# Designing a nanobody against a bacterial plasmid maintenance system killer protein

The starting design was a 113-residue nanobody, modelled against a patch of helices and loops on a bacterial plasmid maintenance system killer protein. Every structure and binding outcome described here was computed rather than measured.

Target sequence: MATESDEASPQGPDQERAPPLYRDKRTARFANGERVREFQAFEEQAKKRLLILSAAVSRQGLMLLPSNRFEALGGDRKGQFSIRINQQWRICFEWPERSPRPFNIEIVDYH

Starting nanobody: EVQLVESGGGVVQPGGSLRLSCVASRITSTNWGAAWYRQTPGNQRDWLATILSSGLIGYADSVKGRFTVSRDNAKNTVYLQMNSLRPEDTALYYCRDLNNNYWGQGTLVTVSS

Predicted complex (target, then binder):
Amino acid sequence: MATESDEASPQGPDQERAPPLYRDKRTARFANGERVREFQAFEEQAKKRLLILSAAVSRQGLMLLPSNRFEALGGDRKGQFSIRINQQWRICFEWPERSPRPFNIEIVDYH
Amino acid sequence: EVQLVESGGGVVQPGGSLRLSCVASRITSTNWGAAWYRQTPGNQRDWLATILSSGLIGYADSVKGRFTVSRDNAKNTVYLQMNSLRPEDTALYYCRDLNNNYWGQGTLVTVSS
């Protein structure tokens, strides 16, 4: 029987209600400027798309840019949205209308 | 409550330079980053530059090579260094907090001969 880390994020009532900005460590390291081996082939495209996401004021702004190919996702990613890095890779994220920004941002192999 | 105050605007001749500052009154939560925009009368705000708290930086094509965004973490201040200014750079310049989607009131830049 293994004890799994529960390690709560920062304490405090407001912090428990804030979802993480990035969904996984790989995406967080990439956004921090670290080289991520799996992203090498499309590194500049991924940086550009991440910056486009960050500059968006609303989901509507993302939908108006055709190169994003904005989608609401289904299946095991229901409740998420995506914009495309290329034909295979996407940035997936959540952005409910009351949230001032996207969160749980993840670079995903979405073939 | 977070407030953003832009400063550094003014009147400058074509070819001149200005440095804009954006100071956050208080930072108590993780900050995703900040961005600069500008607006001319009758038009929407145009994105110019973004600097994420992680260090990733991006520029709009219209200002790439002339404008530089930077951050002083100790002072919770973001800067926009504007070089080689042109009359079409005349606008009201805003900074935006990406984490909470707050905007400052803007600082006016006028480029005229």

Residues are numbered sequentially along each chain, not by an antibody scheme, and belong to the binder unless assigned to the target.

In CDR1, Trp32 hydrogen-bonded to target Tyr22 and lay against target Leu21, Ser54, Arg101, Pro102 and Ile105. In CDR2, Ser54 bonded to the backbone of target Ala31, while Thr50 and Leu56 met target Leu51. In CDR3, Arg96 bonded to the backbone of target Ala55 and Ala56, Leu98 rested on target Ser54, and Asn99 bonded to target Arg101. Framework residues Tyr37 and Trp47 also engaged target Ala55. Each variant was built on, and compared with, the best design so far, called the parent.

1. Predicted binding for p.Thr50Asp + p.Leu52Ile + p.Asn101Asp was far weaker than for the parent. Thr50 had packed against target Leu51, whereas Leu52 and Asn101 had only grazed the target. The variant could not be placed reliably. A carboxylate beside a leucine may be costly, but that substitution was not tested alone.

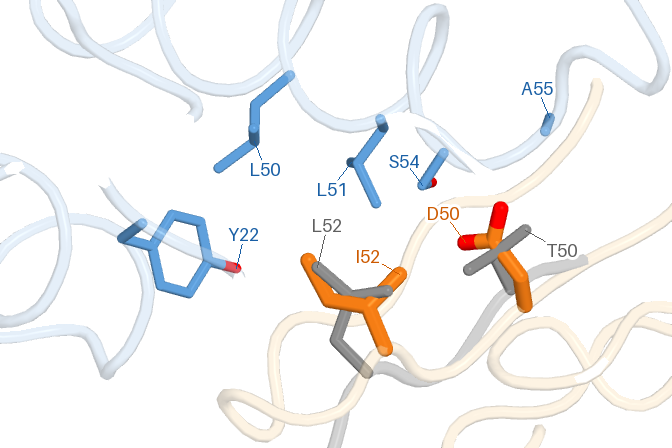
Substitutions p.Thr50Asp + p.Leu52Ile overlaid on the parent's pose, with old side chains gray, new ones orange, and target Tyr22, Leu51 and Ser54 blue. These views use one predicted model apiece and draw its polar contacts as dashes; the description keeps to bonds found in a majority of the models.

2. Carrying p.Leu56Ile + p.Asn99Arg, the binder was greatly impaired in predicted binding. Ile56 kept target Lys47 and Leu51 but lost target Leu50. Arg99 held target Arg101 only through a backbone hydrogen bond, and Trp32 also lost its packing there. Repulsion between the two arginines may have contributed.

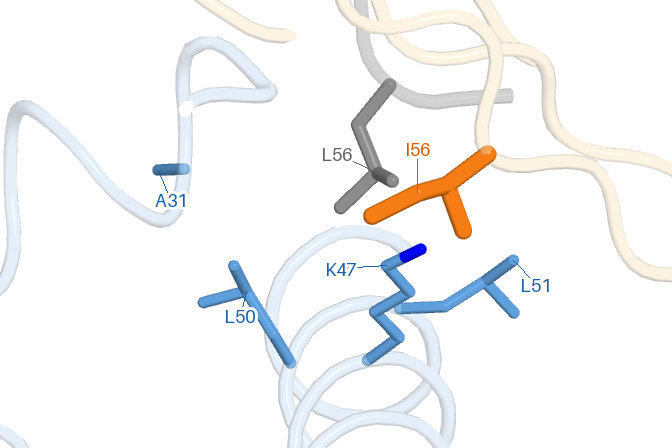
Substitution p.Leu56Ile beside target Lys47, Leu50 and Leu51.

3. In the predictions, p.Arg96Trp + p.Leu98Asn + p.Asn99Glu appeared highly detrimental to binding. No dependable pose emerged. The substitutions replaced CDR3's main contacts all at once, including Arg96, whose guanidinium group is well suited to donating hydrogen bonds to backbone carbonyls.

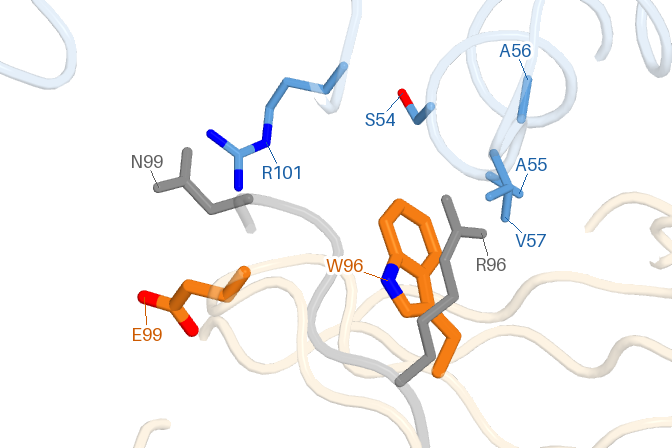
Substitutions p.Arg96Trp + p.Asn99Glu with target Ala55, Ala56, Val57 and Arg101.

4. Computed binding for p.Leu52Ala + p.Ser54Gly + p.Asn101Ser fell far below the parent's. Gly54, lacking a hydroxyl, lost the bond to target Ala31, and Ala52 made no lasting contact. Ser101 gained packing against target Pro100, but Trp32 lost target Leu21, Tyr22 and Ser54. Trimming CDR2 may have loosened neighbouring CDR1.

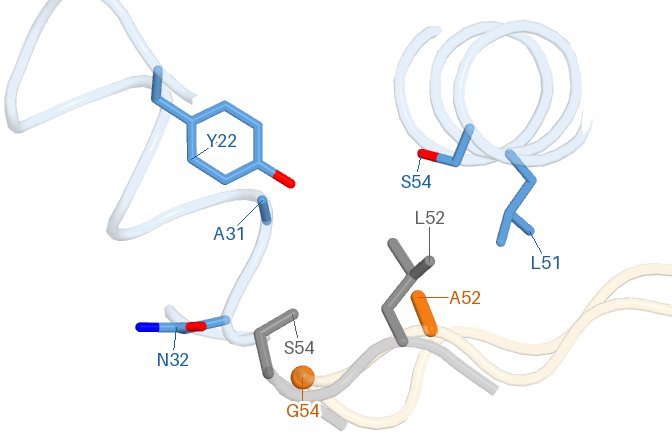
Substitutions p.Leu52Ala + p.Ser54Gly near target Tyr22, Ala31, Asn32 and Leu51.

5. With p.Leu98His + p.Asn100Met + p.Asn101Ile, the binder was impaired in modelled binding. The pose moved, and His98 gave up the leucine's contact with target Ser54. Two formerly peripheral positions engaged, Met100 with target Leu21, Ser54, Arg101 and Pro102, and Ile101 with target Arg101. Trp32 lost several of its partners, so the methionine seems to have replaced existing packing more than added to it.

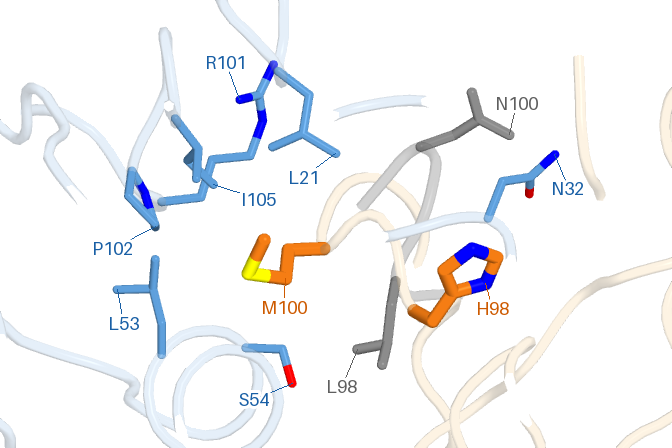
Substitutions p.Leu98His + p.Asn100Met, with the parent overlaid on the new pose, near target Leu21, Asn32, Ser54 and Arg101.

6. The combination p.Trp32Tyr + p.Ser54Thr + p.Ile57Asn appeared detrimental to predicted binding. Thr54 preserved the serine's contacts, and Asn57 stayed marginal. Tyr32 lost the bond to target Tyr22 and the packing against target Pro102 and Ile105, suggesting that the smaller ring filled this site less well. Leu56 also slipped off target Leu51.

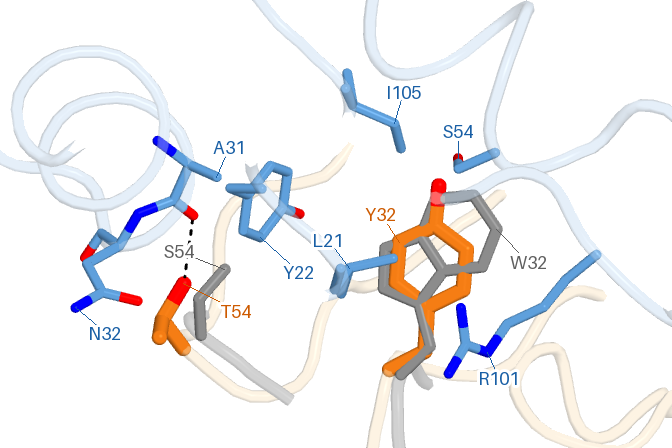
Substitutions p.Trp32Tyr + p.Ser54Thr with target Leu21, Tyr22, Ala31 and Asn32.

7. Binding for p.Arg96Gln + p.Asn101Tyr was predicted to be much weaker than for the parent. The variant found no convincing pose. Asn101 had contributed little contact, so a plausible cause is that the shorter, neutral glutamine could not reproduce Arg96's bonds to the target backbone, though the bulky tyrosine may also have interfered.

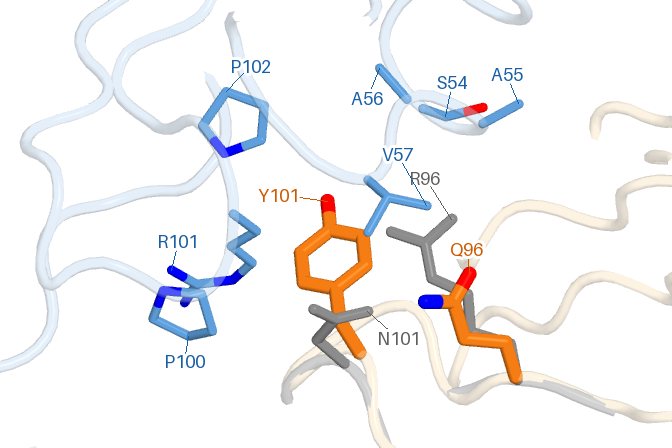
Substitutions p.Arg96Gln + p.Asn101Tyr overlaid on the parent's pose, near target Ala55, Ala56, Val57 and Pro100.

8. Carrying p.Ile57Thr + p.Asn99Tyr, the binder was improved in predicted binding and became the parent. Position 57 still only brushed target Leu51. Tyr99 packed against target Arg101, as the asparagine had, and made a backbone hydrogen bond to it. An aromatic ring can pair favorably with arginine's flat, charged end, although the similar contacts leave the source of the gain uncertain.

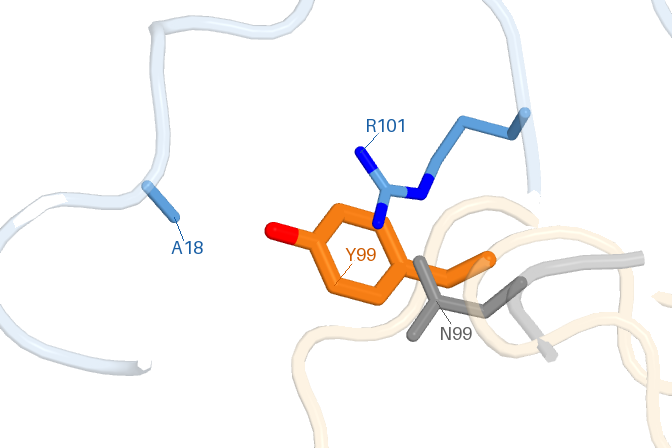
Substitution p.Asn99Tyr beside target Ala18 and Arg101.

9. The pair p.Leu56Phe + p.Asn100Tyr appeared largely inconsequential for computed binding and was not kept. In this parent, Leu56 touched target Lys47 and Leu51. Phe56 lost the latter but added target Phe30, Gly33 and Leu50, perhaps an even trade. Position 100 remained at the fringe, near target Pro100.

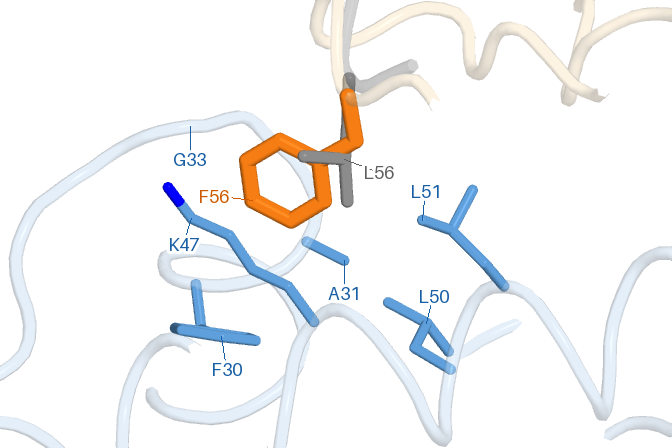
Substitution p.Leu56Phe among target Phe30, Gly33, Lys47, Leu50 and Leu51.

10. Modelled binding for p.Arg96Tyr + p.Tyr99Phe was far weaker than for the parent. No trustworthy pose was obtained. Position 99 lost only a hydroxyl, so suspicion falls mainly on removing Arg96, which had both bonded to the target backbone and leaned on target Val57.

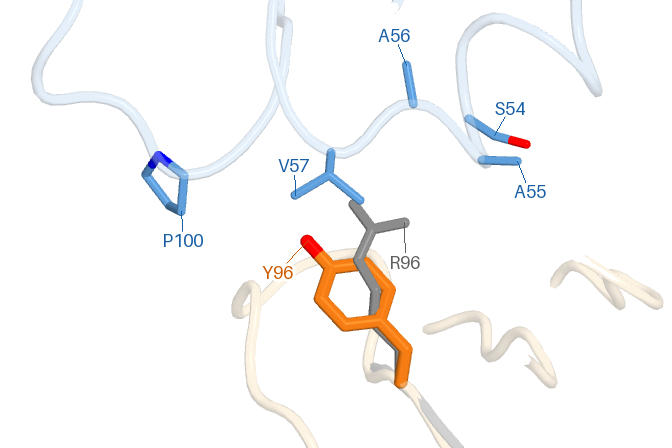
Substitution p.Arg96Tyr overlaid on the parent's pose, near target Ala55, Ala56 and Val57.

11. With p.Arg96Phe + p.Tyr99Gln, the binder was severely impaired in predicted binding. Its placement was again unresolved. Phenylalanine's side chain cannot donate the arginine's hydrogen bonds, and glutamine removed the ring beside target Arg101. Either loss could have mattered.

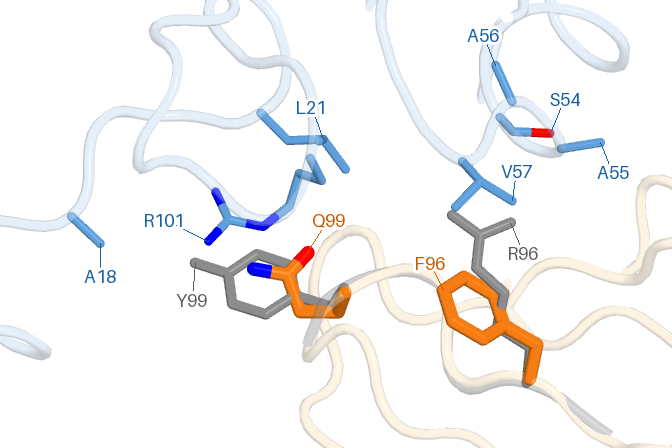
Substitutions p.Arg96Phe + p.Tyr99Gln overlaid on the parent's pose, near target Ala55, Ala56 and Arg101.

12. In the models, p.Leu56Met + p.Arg96Ser appeared strongly detrimental to binding. There was no reliable pose to inspect. Methionine kept position 56 hydrophobic, which points toward serine being too short to replace Arg96 at target Ala55 and Ala56.

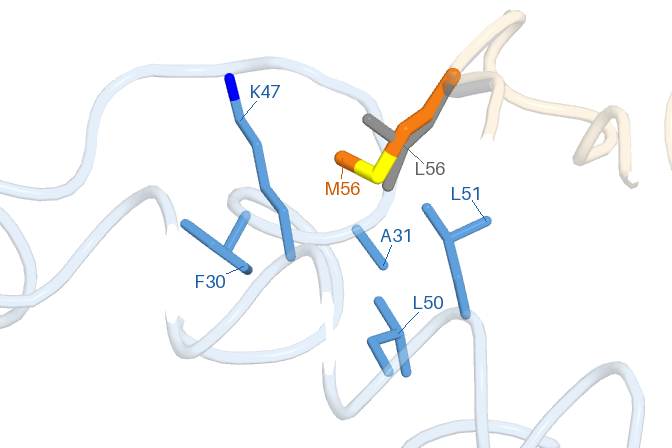
Substitution p.Leu56Met overlaid on the parent's pose, near target Lys47, Leu50 and Leu51.

13. Predicted binding for p.Gly33Lys + p.Gly55Thr + p.Asn100Tyr was stronger than for the parent, and all three were carried forward. Neither glycine had made a stable contact. Now Lys33 lay against target Tyr22 and Ala31 and hydrogen-bonded to target Asn32, a fitting role for a long hydrocarbon stem with a polar tip. Thr55 bonded to the backbone of target Gly33, and Tyr100 reached target Pro10. The binder shifted, and Trp32 lost target Leu21, Tyr22 and Ser54, but the new contacts apparently outweighed this.

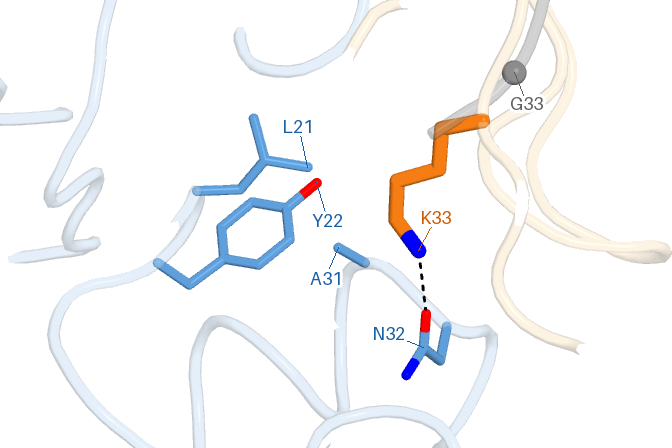
Substitution p.Gly33Lys beside target Tyr22, Ala31 and Asn32.

14. Carrying p.Arg96Phe + p.Tyr99Val + p.Tyr100Asp, the binder was greatly impaired in computed binding. In the new parent, Tyr99 had spread across target Ala8, Ser9, Pro10, Ala18 and Leu21, while Arg96 retained its backbone bonds. The pose changed and none of the three replacements held a consistent contact, suggesting that CDR3 had lost its grip.

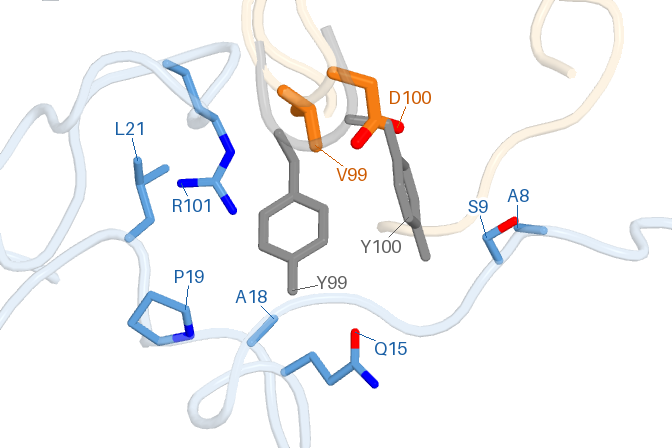
Substitutions p.Tyr99Val + p.Tyr100Asp near target Ala8, Ser9, Ala18, Leu21 and Arg101.

15. The pair p.Arg96Val + p.Tyr100Val appeared very detrimental to predicted binding. Val96 lost hold of the target, and Val100 merely skimmed target Arg101 instead of packing against target Pro10. As the binder moved, Tyr99 lost target Ala18. Keeping that tyrosine was apparently not enough to make up for two short, nonpolar replacements.

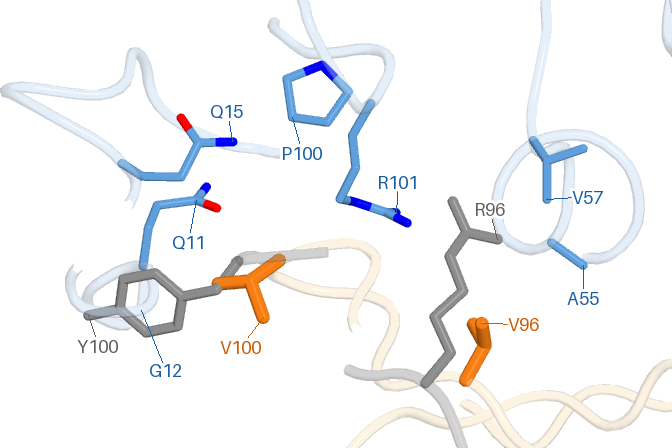
Substitutions p.Arg96Val + p.Tyr100Val near target Gln15, Ala55, Val57 and Arg101.

16. Binding for p.Thr28Ile + p.Leu56Ile + p.Asn101Gly was predicted to be stronger, making this variant the parent. Ile28 came just within reach of target Ser9, and Ile56 kept the leucine's contacts with target Ala31, Lys47 and Leu51. Gly101 gave up packing against target Pro100. Arg96 gained a bond to that proline's backbone and contact with target Val57, while losing its bond to target Ala55. Glycine may have made room for the arginine, although it was not tested alone. Ile56 had also featured in variant 2, so its value cannot be read from either result by itself.

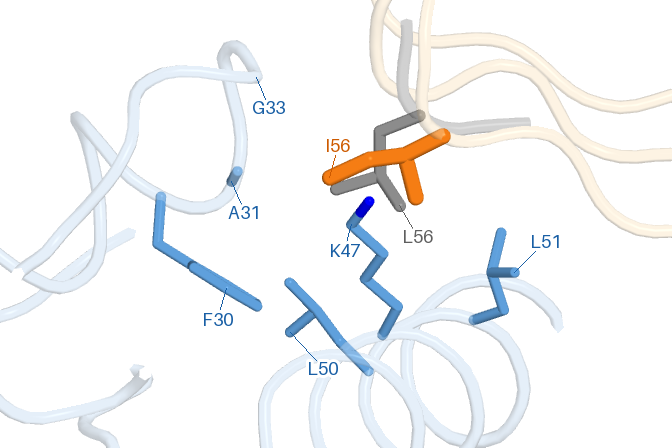
Substitution p.Leu56Ile among target Ala31, Lys47 and Leu51.

17. With p.Gly58Ala + p.Gly101Leu, the binder was sharply impaired in modelled binding. Both side chains turned glancing contacts into packing, Ala58 against target Leu51 and Leu101 against target Pro100 and Arg101. However, Arg96 lost target Ala56, Val57 and Pro100. The leucine may have crowded out interactions worth more than those it added.

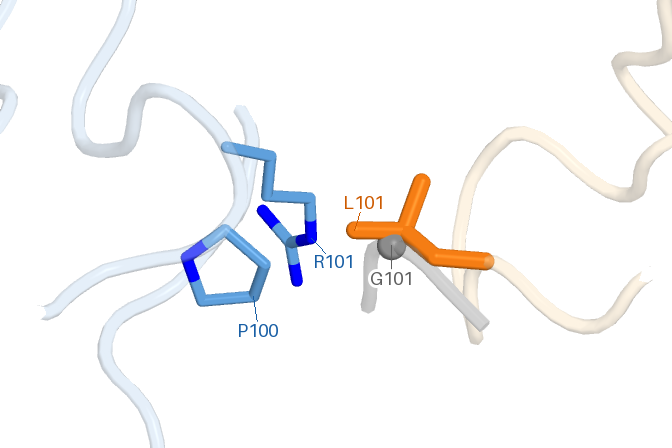
Substitution p.Gly101Leu beside target Pro100 and Arg101.

The best design was variant 16, with a confidently modelled interface and far better predicted binding than the start. It carried p.Thr28Ile + p.Gly33Lys + p.Gly55Thr + p.Leu56Ile + p.Ile57Thr + p.Asn99Tyr + p.Asn100Tyr + p.Asn101Gly.

Final nanobody: EVQLVESGGGVVQPGGSLRLSCVASRIISTNWKAAWYRQTPGNQRDWLATILSSTITGYADSVKGRFTVSRDNAKNTVYLQMNSLRPEDTALYYCRDLYYGYWGQGTLVTVSS

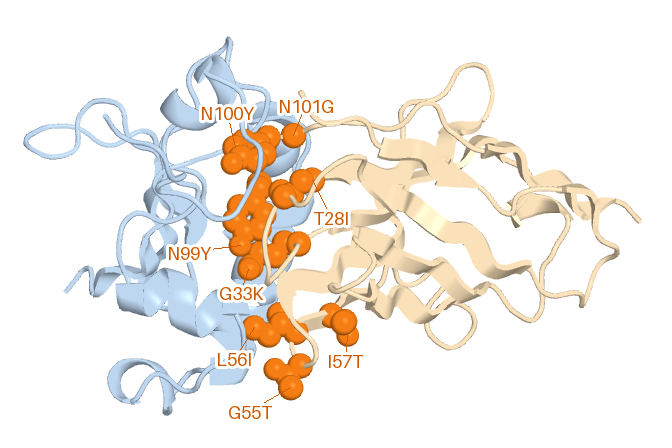
The final complex, with the target pale blue, the binder pale orange and side chains that differ from the start as orange spheres.

Against this target, the predictions most consistently favored arginine at binder position 96, bonding to the backbone of target Ala56 and Pro100. Every variant that replaced it fared far worse, although each also carried other substitutions. Nearby, they favored glycine at 101 and tyrosines at 99 and 100, the first against target Leu21 and Arg101 and the second against target Ala18.

Elsewhere, the favored design placed a long hydrogen-bond donor, Lys33, by target Tyr22 and Asn32, and covered target Leu51 with the uncharged Thr50, Leu52 and Ile56. Leu98 rested on target Ser54, and the framework aromatics Tyr37, Trp47 and Trp103 covered target Ala55 and Val57. The predictions argued against combinations that put charge at 50 or 99, trimmed the side chains at 52 and 54, or added bulk at 101, especially where extra packing came at the expense of Arg96.